# Minibinder substitutions against phosphoribosylglycinamide formyltransferase

The target is phosphoribosylglycinamide formyltransferase from Actinomycetes.

Target sequence: MTGTPPRDRVVKIVGDLPEATASGDQHLTLAVRKKTFGYFLDDHHGDGIVGVALKAAAGEQDALVRSDPSRYYVPSYLGSKGWVGVRLDVDGVDWGEVRELITEAYRLQAPRTLLRQLSEHS

Starting binder sequence: SGESELMDIPLQLEALGHDDSEMYNKVYDELEAFNKEVKKVKDPAERMRLTLAVYRKVLEEVKKIYQ

Structure prediction before any mutation:
Amino acid sequence: MTGTPPRDRVVKIVGDLPEATASGDQHLTLAVRKKTFGYFLDDHHGDGIVGVALKAAAGEQDALVRSDPSRYYVPSYLGSKGWVGVRLDVDGVDWGEVRELITEAYRLQAPRTLLRQLSEHS
Amino acid sequence: SGESELMDIPLQLEALGHDDSEMYNKVYDELEAFNKEVKKVKDPAERMRLTLAVYRKVLEEVKKIYQ
């Protein structure tokens, strides 16, 4: 079960997104052209959670948290704005799903020119 | 820890300024410029203290706009 640390997996996913950055040390800010779409948080204030808080479409936070509250959560500060937390410290993390969620958060922030580049990489 | 306290400030700024792109860009530019200067400070403890002080000042300025 030793594998790539969740932080390194998040950095790699963000690195595949046009002009996206992951900045920080213990915690990371995920941004594109000065617009934040996510935060990687590692034991923030000792809360025991390693996860990523992601910008989400209307209603998506509720849908995900209701579907599996052991994997999805309402993040601090940004929960009232509909952002969703995804636990990366549980067994059986589906990294394909995590990549899709990070990519969707990016799409909510990125300008249209970058979204065209993203679709051309398929 | 200091890293968690530091992260609270951008989280609060995002929560307050999410819908105002002009203010968001101004805050981002101010913090980016400060980060370039603070990297010149060699003492990590002093760097953390300076960074927290600037981020807290920016947060209070933003809060006055949205009070």

All structures and outcomes below are computed predictions, and none was measured in an experiment.

## 1. E5→L

Binder E5, in helix 1, only grazed target H45. The substitution probably left the binder holding the target less tightly, as predicted against the starting parent. The variant had no reliable pose. Leucine may have suited this peripheral site poorly, though so slight a contact explains little.

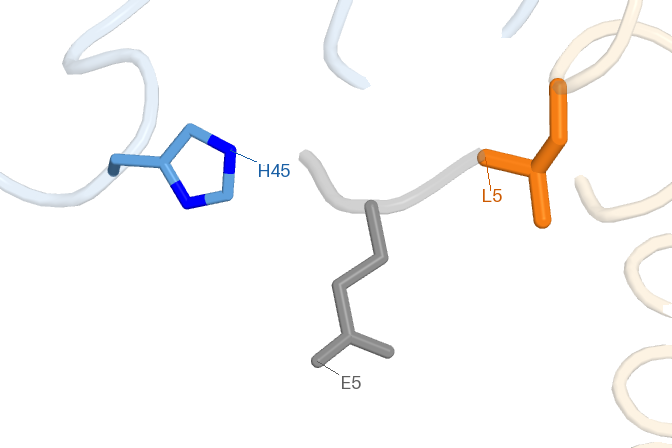
E5→L overlaid on the parent's pose near target H45, with the old side chain gray, the new one orange and target residues blue. Here and below, any dashes link polar atoms that lie close in one sampled model; the text counts only contacts that most of the models share.

## 2. R49→E

Binder R49, in helix 3, had no lasting contact with the target. Predicted affinity was neither gained nor lost by this charge reversal, and the parent was kept. E49 also stayed clear of the target. Binder Y24 lost contacts with target K34, K35 and T36, apparently at little cost.

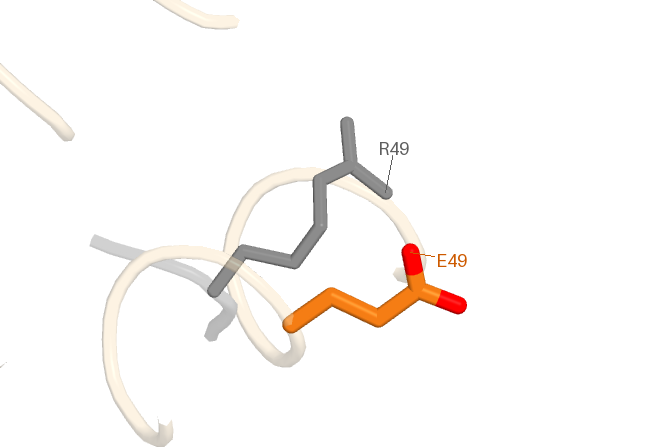
R49→E, with no target residue close enough to draw.

## 3. L11→E

Binder L11, in helix 1, rested against target Y39, Y77 and L78. On this prediction, glutamate made binding weaker. No convincing pose emerged, probably because burying a charge among these aromatic and aliphatic side chains would strip it of water without offering a partner.

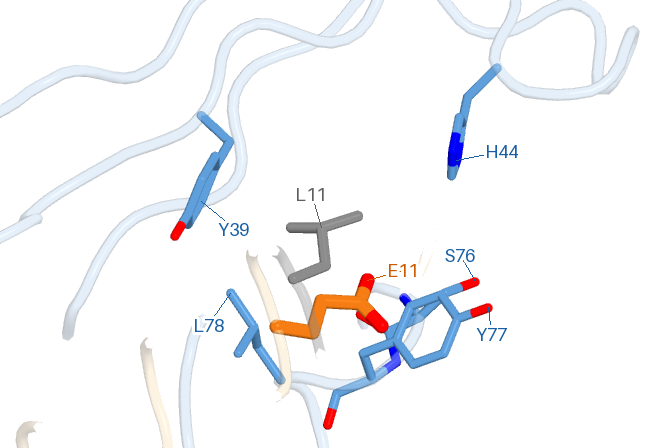
L11→E overlaid on the parent's pose, with target Y39, H44, Y77 and L78.

## 4. A15→R

Binder A15, in helix 1, lay at the fringe of target Y77, L78 and K81. In the model, arginine appeared detrimental to binding, and the variant's placement was uncertain. A long, positive side chain may have crowded this spot or been repelled by target K81.

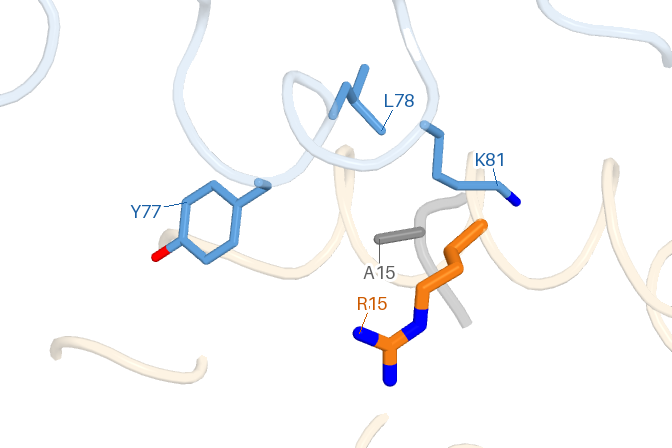
A15→R overlaid on the parent's pose, with target Y77, L78 and K81.

## 5. E14→W

Binder E14, in helix 1, lay against target L78 and W83, with a backbone-mediated hydrogen bond to target K81. After the substitution, the binder showed a predicted loss in affinity relative to the parent. It had no dependable pose. The rigid indole may have fitted less easily than a flexible chain with a polar tip.

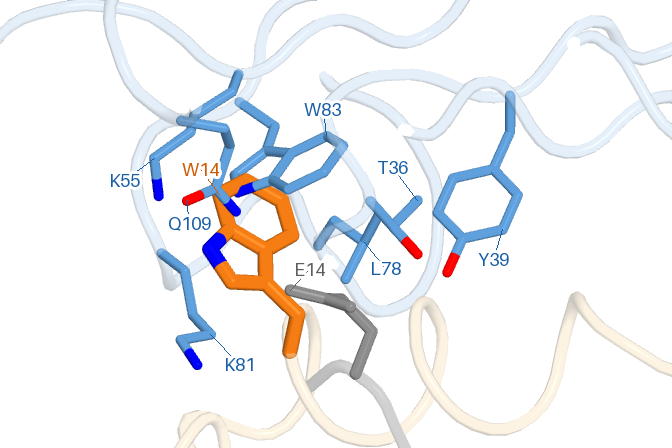
E14→W overlaid on the parent's pose, with target Y39, L78, K81 and W83 among the residues shown.

## 6. E14→R

Arginine replaced the same binder glutamate beside target L78, K81 and W83. This variant was predicted to be a weaker binder than the parent and could not be placed with confidence. Reversing the charge near the target's lysines may have been unfavorable in this parent.

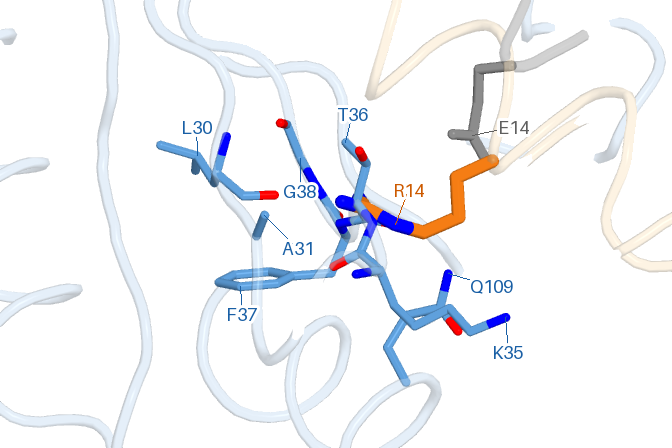
E14→R overlaid on the parent's pose, with target K35, T36 and Q109 among the residues shown.

## 7. E5→F + Q12→N

In binder helix 1, E5 brushed target H45 and Q12 leaned on target Y77. The pair probably left the binder less tightly bound in the model, which gave no reliable pose. The shorter asparagine may have fallen short of Y77, and phenylalanine repeated the hydrophobic change of trial 1, but their effects could not be separated.

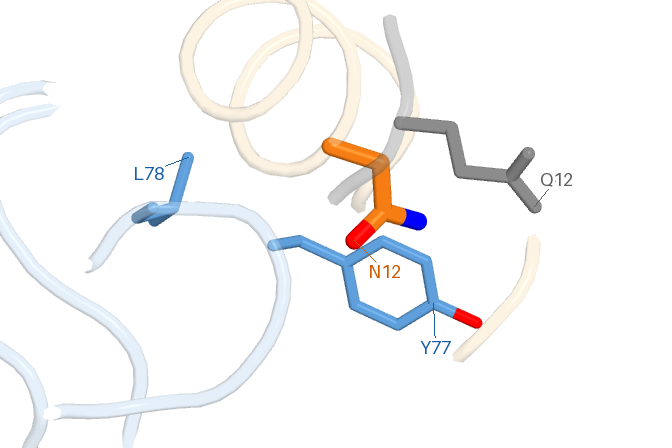
Q12→N overlaid on the parent's pose, with target Y77 and L78.

## 8. S4→A + Y28→N

Binder S4, in helix 1, hydrogen-bonded to target H27 and made backbone-mediated bonds with target H44 and H45. Binder Y28, in helix 2, lay along target K34. As a result of the pair, predicted affinity was lost, and the pose was uncertain. Losing either the serine hydroxyl or the tyrosine ring could have been responsible.

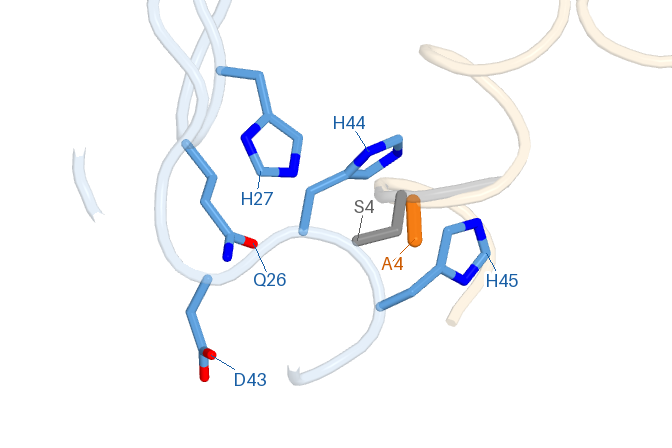
S4→A, with target Q26, H27, D43, H44 and H45.

## 9. H18→E

Binder H18, in helix 1, sat just within reach of target K55, K81 and Q109. On this prediction, glutamate made binding stronger, and the variant became the parent.

E18 formed a salt bridge with target K55, lay against K81 and hydrogen-bonded to W83. Binder D19 gained a salt bridge to target K81, and binder E14 a hydrogen bond to target Y39, while binder Y24 lost contacts with target K34, K35 and T36. A carboxylate probably complemented the two lysines better than a largely neutral histidine.

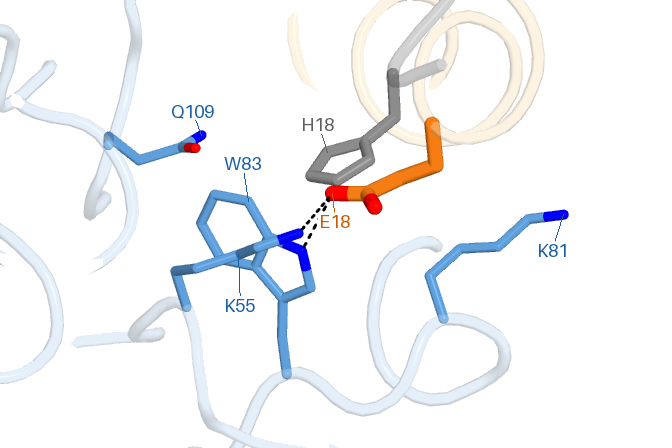
H18→E, with target K55, K81, W83 and Q109.

## 10. E14→R

In the parent carrying E18, binder E14 hydrogen-bonded to target Y39 and nestled against Y39, L78 and W83. Arginine appeared strongly detrimental to predicted binding, and no trustworthy pose was found. In this background, giving up the glutamate's hydrogen bond while adding positive charge near target K55 may have been costly.

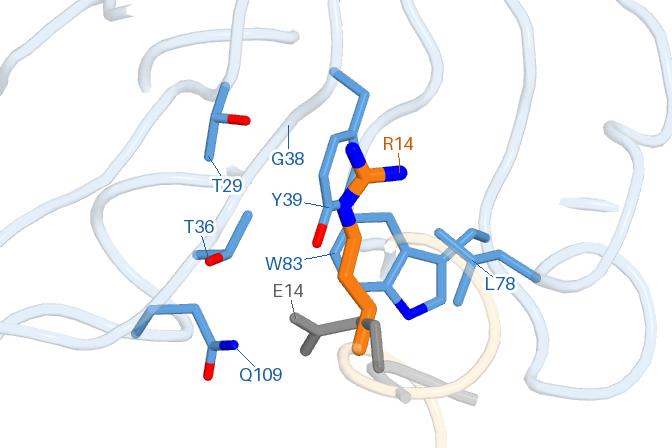
E14→R overlaid on the parent's pose, with target T36, Y39, L78 and W83 among the residues shown.

## 11. S4→N

Binder S4 still hydrogen-bonded with target H27, H44 and H45. After the substitution, the binder showed a predicted loss in affinity relative to the parent. N4 kept the bonds to H27 and H44 and lay against H44 and H45, but lacked the bond to the H45 backbone. So small a difference did not clearly explain the result.

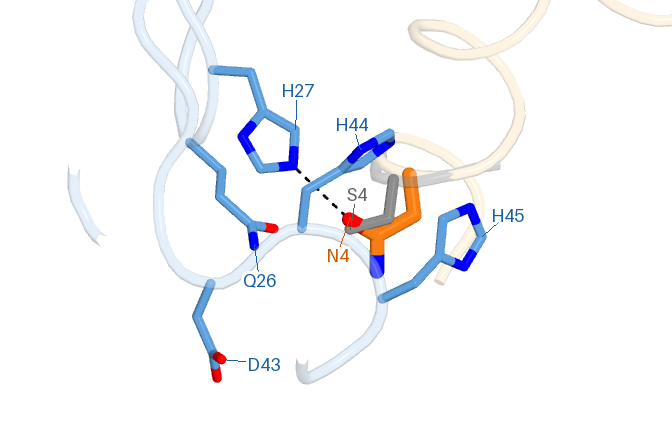
S4→N, with target Q26, H27, D43, H44 and H45.

## 12. P10→K

Binder P10, within helix 1, made only glancing contact with target Y39. The lysine variant was predicted to be a stronger binder and became the parent.

K10 merely skimmed target T29 and Y39. Binder M7 gained contact with target H44, while binder S4 and Y24 lost hydrogen bonds to the target's H45 backbone and T36, respectively. These contacts hardly explained the gain. Proline lacks the amide hydrogen that a helix uses, so its removal may have steadied the main binding helix.

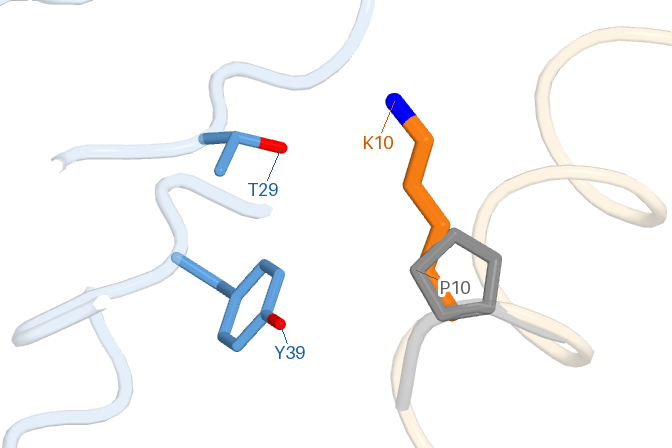
P10→K, with target T29 and Y39.

## 13. S4→D + E14→R

Binder S4 hydrogen-bonded with target H27 and H44 and touched H45. Binder E14 hydrogen-bonded to target T36 and Y39 and lay against Y39, L78 and W83. Together, the substitutions probably left the binder more tightly bound, and on that prediction both entered the parent.

D4 kept serine's bonds, pressed against target H44 and H45, and restored the bond to the H45 backbone. R14 kept the packing and hydrogen-bonded to the target's T36 backbone, despite lying near the like charge of K55. Binder Y24 regained its bond to target T36 and binder D29 settled against target K34, while binder E3 and Y28 lost bonds to the target backbone.

Aspartate may suit the histidine cluster, whose rings can donate hydrogen bonds. Arginine had fared poorly twice, so its tolerance here may have depended on binder D4, K10 or both. Neither substitution was tried alone in this parent, so neither could take the credit.

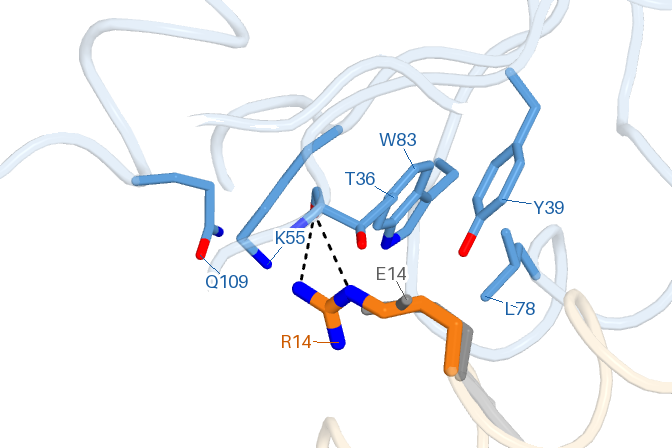
E14→R, with target T36, Y39, K55, L78, W83 and Q109.

## 14. S21→D

Binder S21, in helix 2, lightly touched target K35. Predicted affinity was neither gained nor lost, and the parent stayed. D21 remained at the margin of K35, probably too loosely engaged for the opposite charges to matter.

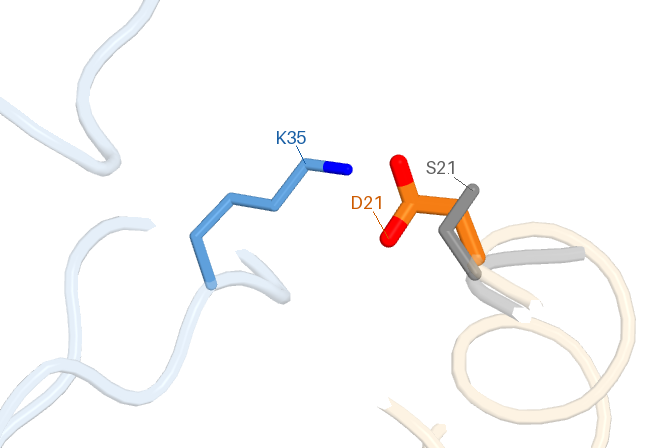
S21→D, with target K35.

## 15. N25→D

Binder N25, in helix 2, grazed target K34 and K35. On this prediction, aspartate made binding about the same, and it was not carried forward. Binder D25 lay against target K34 and formed a salt bridge with K35, while binder E18 lost its bond to target W83. The changes may have cancelled, or the bridge may have been too exposed to water to add much.

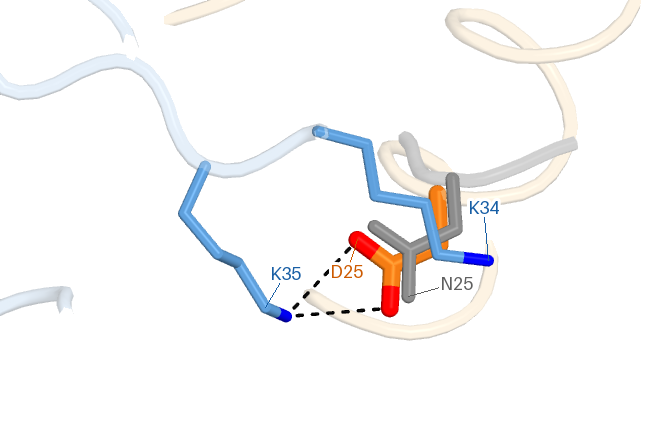
N25→D, with target K34 and K35.

## 16. L50→K

Binder L50, in helix 3, made no consistent contact with the target. Lysine appeared inconsequential for predicted binding and was not retained. K50 likewise lay away from the interface, which probably explained the indifference.

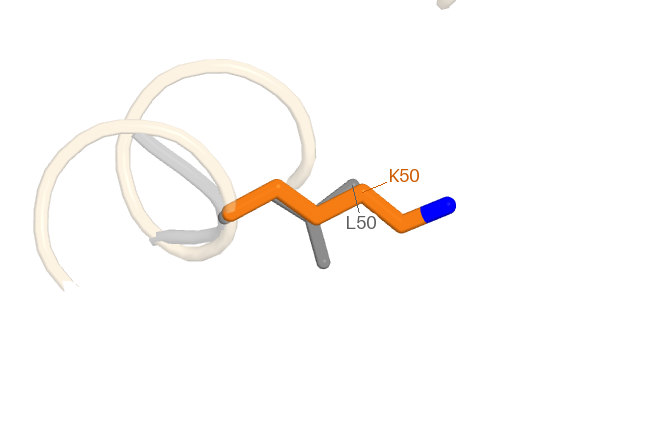
L50→K, with no target residue close enough to draw.

## 17. K10→A + Y28→W

Binder K10 skimmed target T29 and Y39, and binder Y28 rested on target K34. After both substitutions, the binder showed a predicted loss in affinity, and the parent was kept.

A10 only brushed target Y39. W28 stayed against target K34 and hydrogen-bonded to its backbone. Binder R14 gained a bond to target Q109, while binder D29 lost its packing on target K34. The larger ring may have displaced D29, or lysine may have contributed more than its contacts suggested. The trial could not distinguish these explanations.

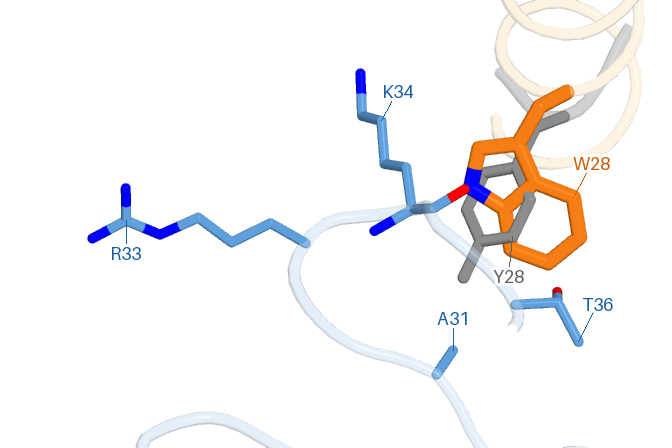
Y28→W, with target A31, R33, K34 and T36.

## The resulting design and what the target favors

The best design came from trial 13 and carried S4→D + P10→K + E14→R + H18→E. It was predicted to bind far better than the starting binder, with a confidently modelled interface.

Final binder sequence: SGEDELMDIKLQLRALGEDDSEMYNKVYDELEAFNKEVKKVKDPAERMRLTLAVYRKVLEEVKKIYQ

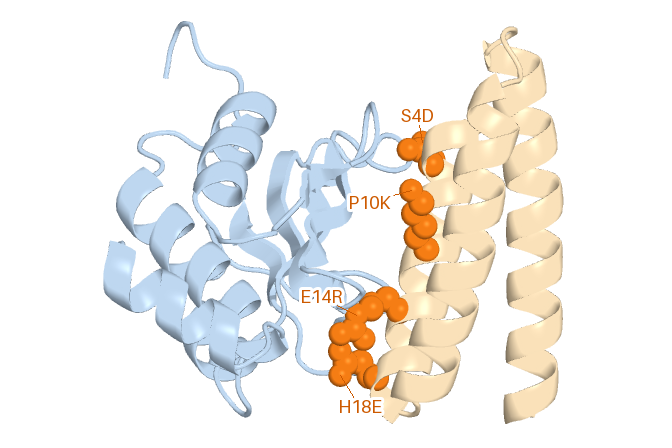
The whole final complex, with the target pale blue, the binder pale orange and the side chains that differ from the start as orange spheres.

The predictions favor an interface carried by binder helix 1. At its center, hydrophobic M7 and L11 cover target Y39, L41, Y77 and L78, with binder Q12 also against Y77. At one end, binder D4 and D8 hydrogen-bond with the target's histidine cluster of H27, H44 and H45. At the other, acidic binder E18 and D19 pair with target K55 and K81, beside a small A15.

Binder position 10 favors lysine over proline. Position 14 suits a flexible side chain that packs against target Y39, L78 and W83 and ends in a polar group, although arginine was favored only alongside D4 and K10. Binder helix 2 adds Y24 at target T36, and Y28 and D29 at target K34.

The predictions argue against a charge at binder position 11, arginine at 15, tryptophan at 14, asparagine at 4 and leucine at 5. They show no benefit from extra acids near target K35 or from the substitutions tried in helix 3.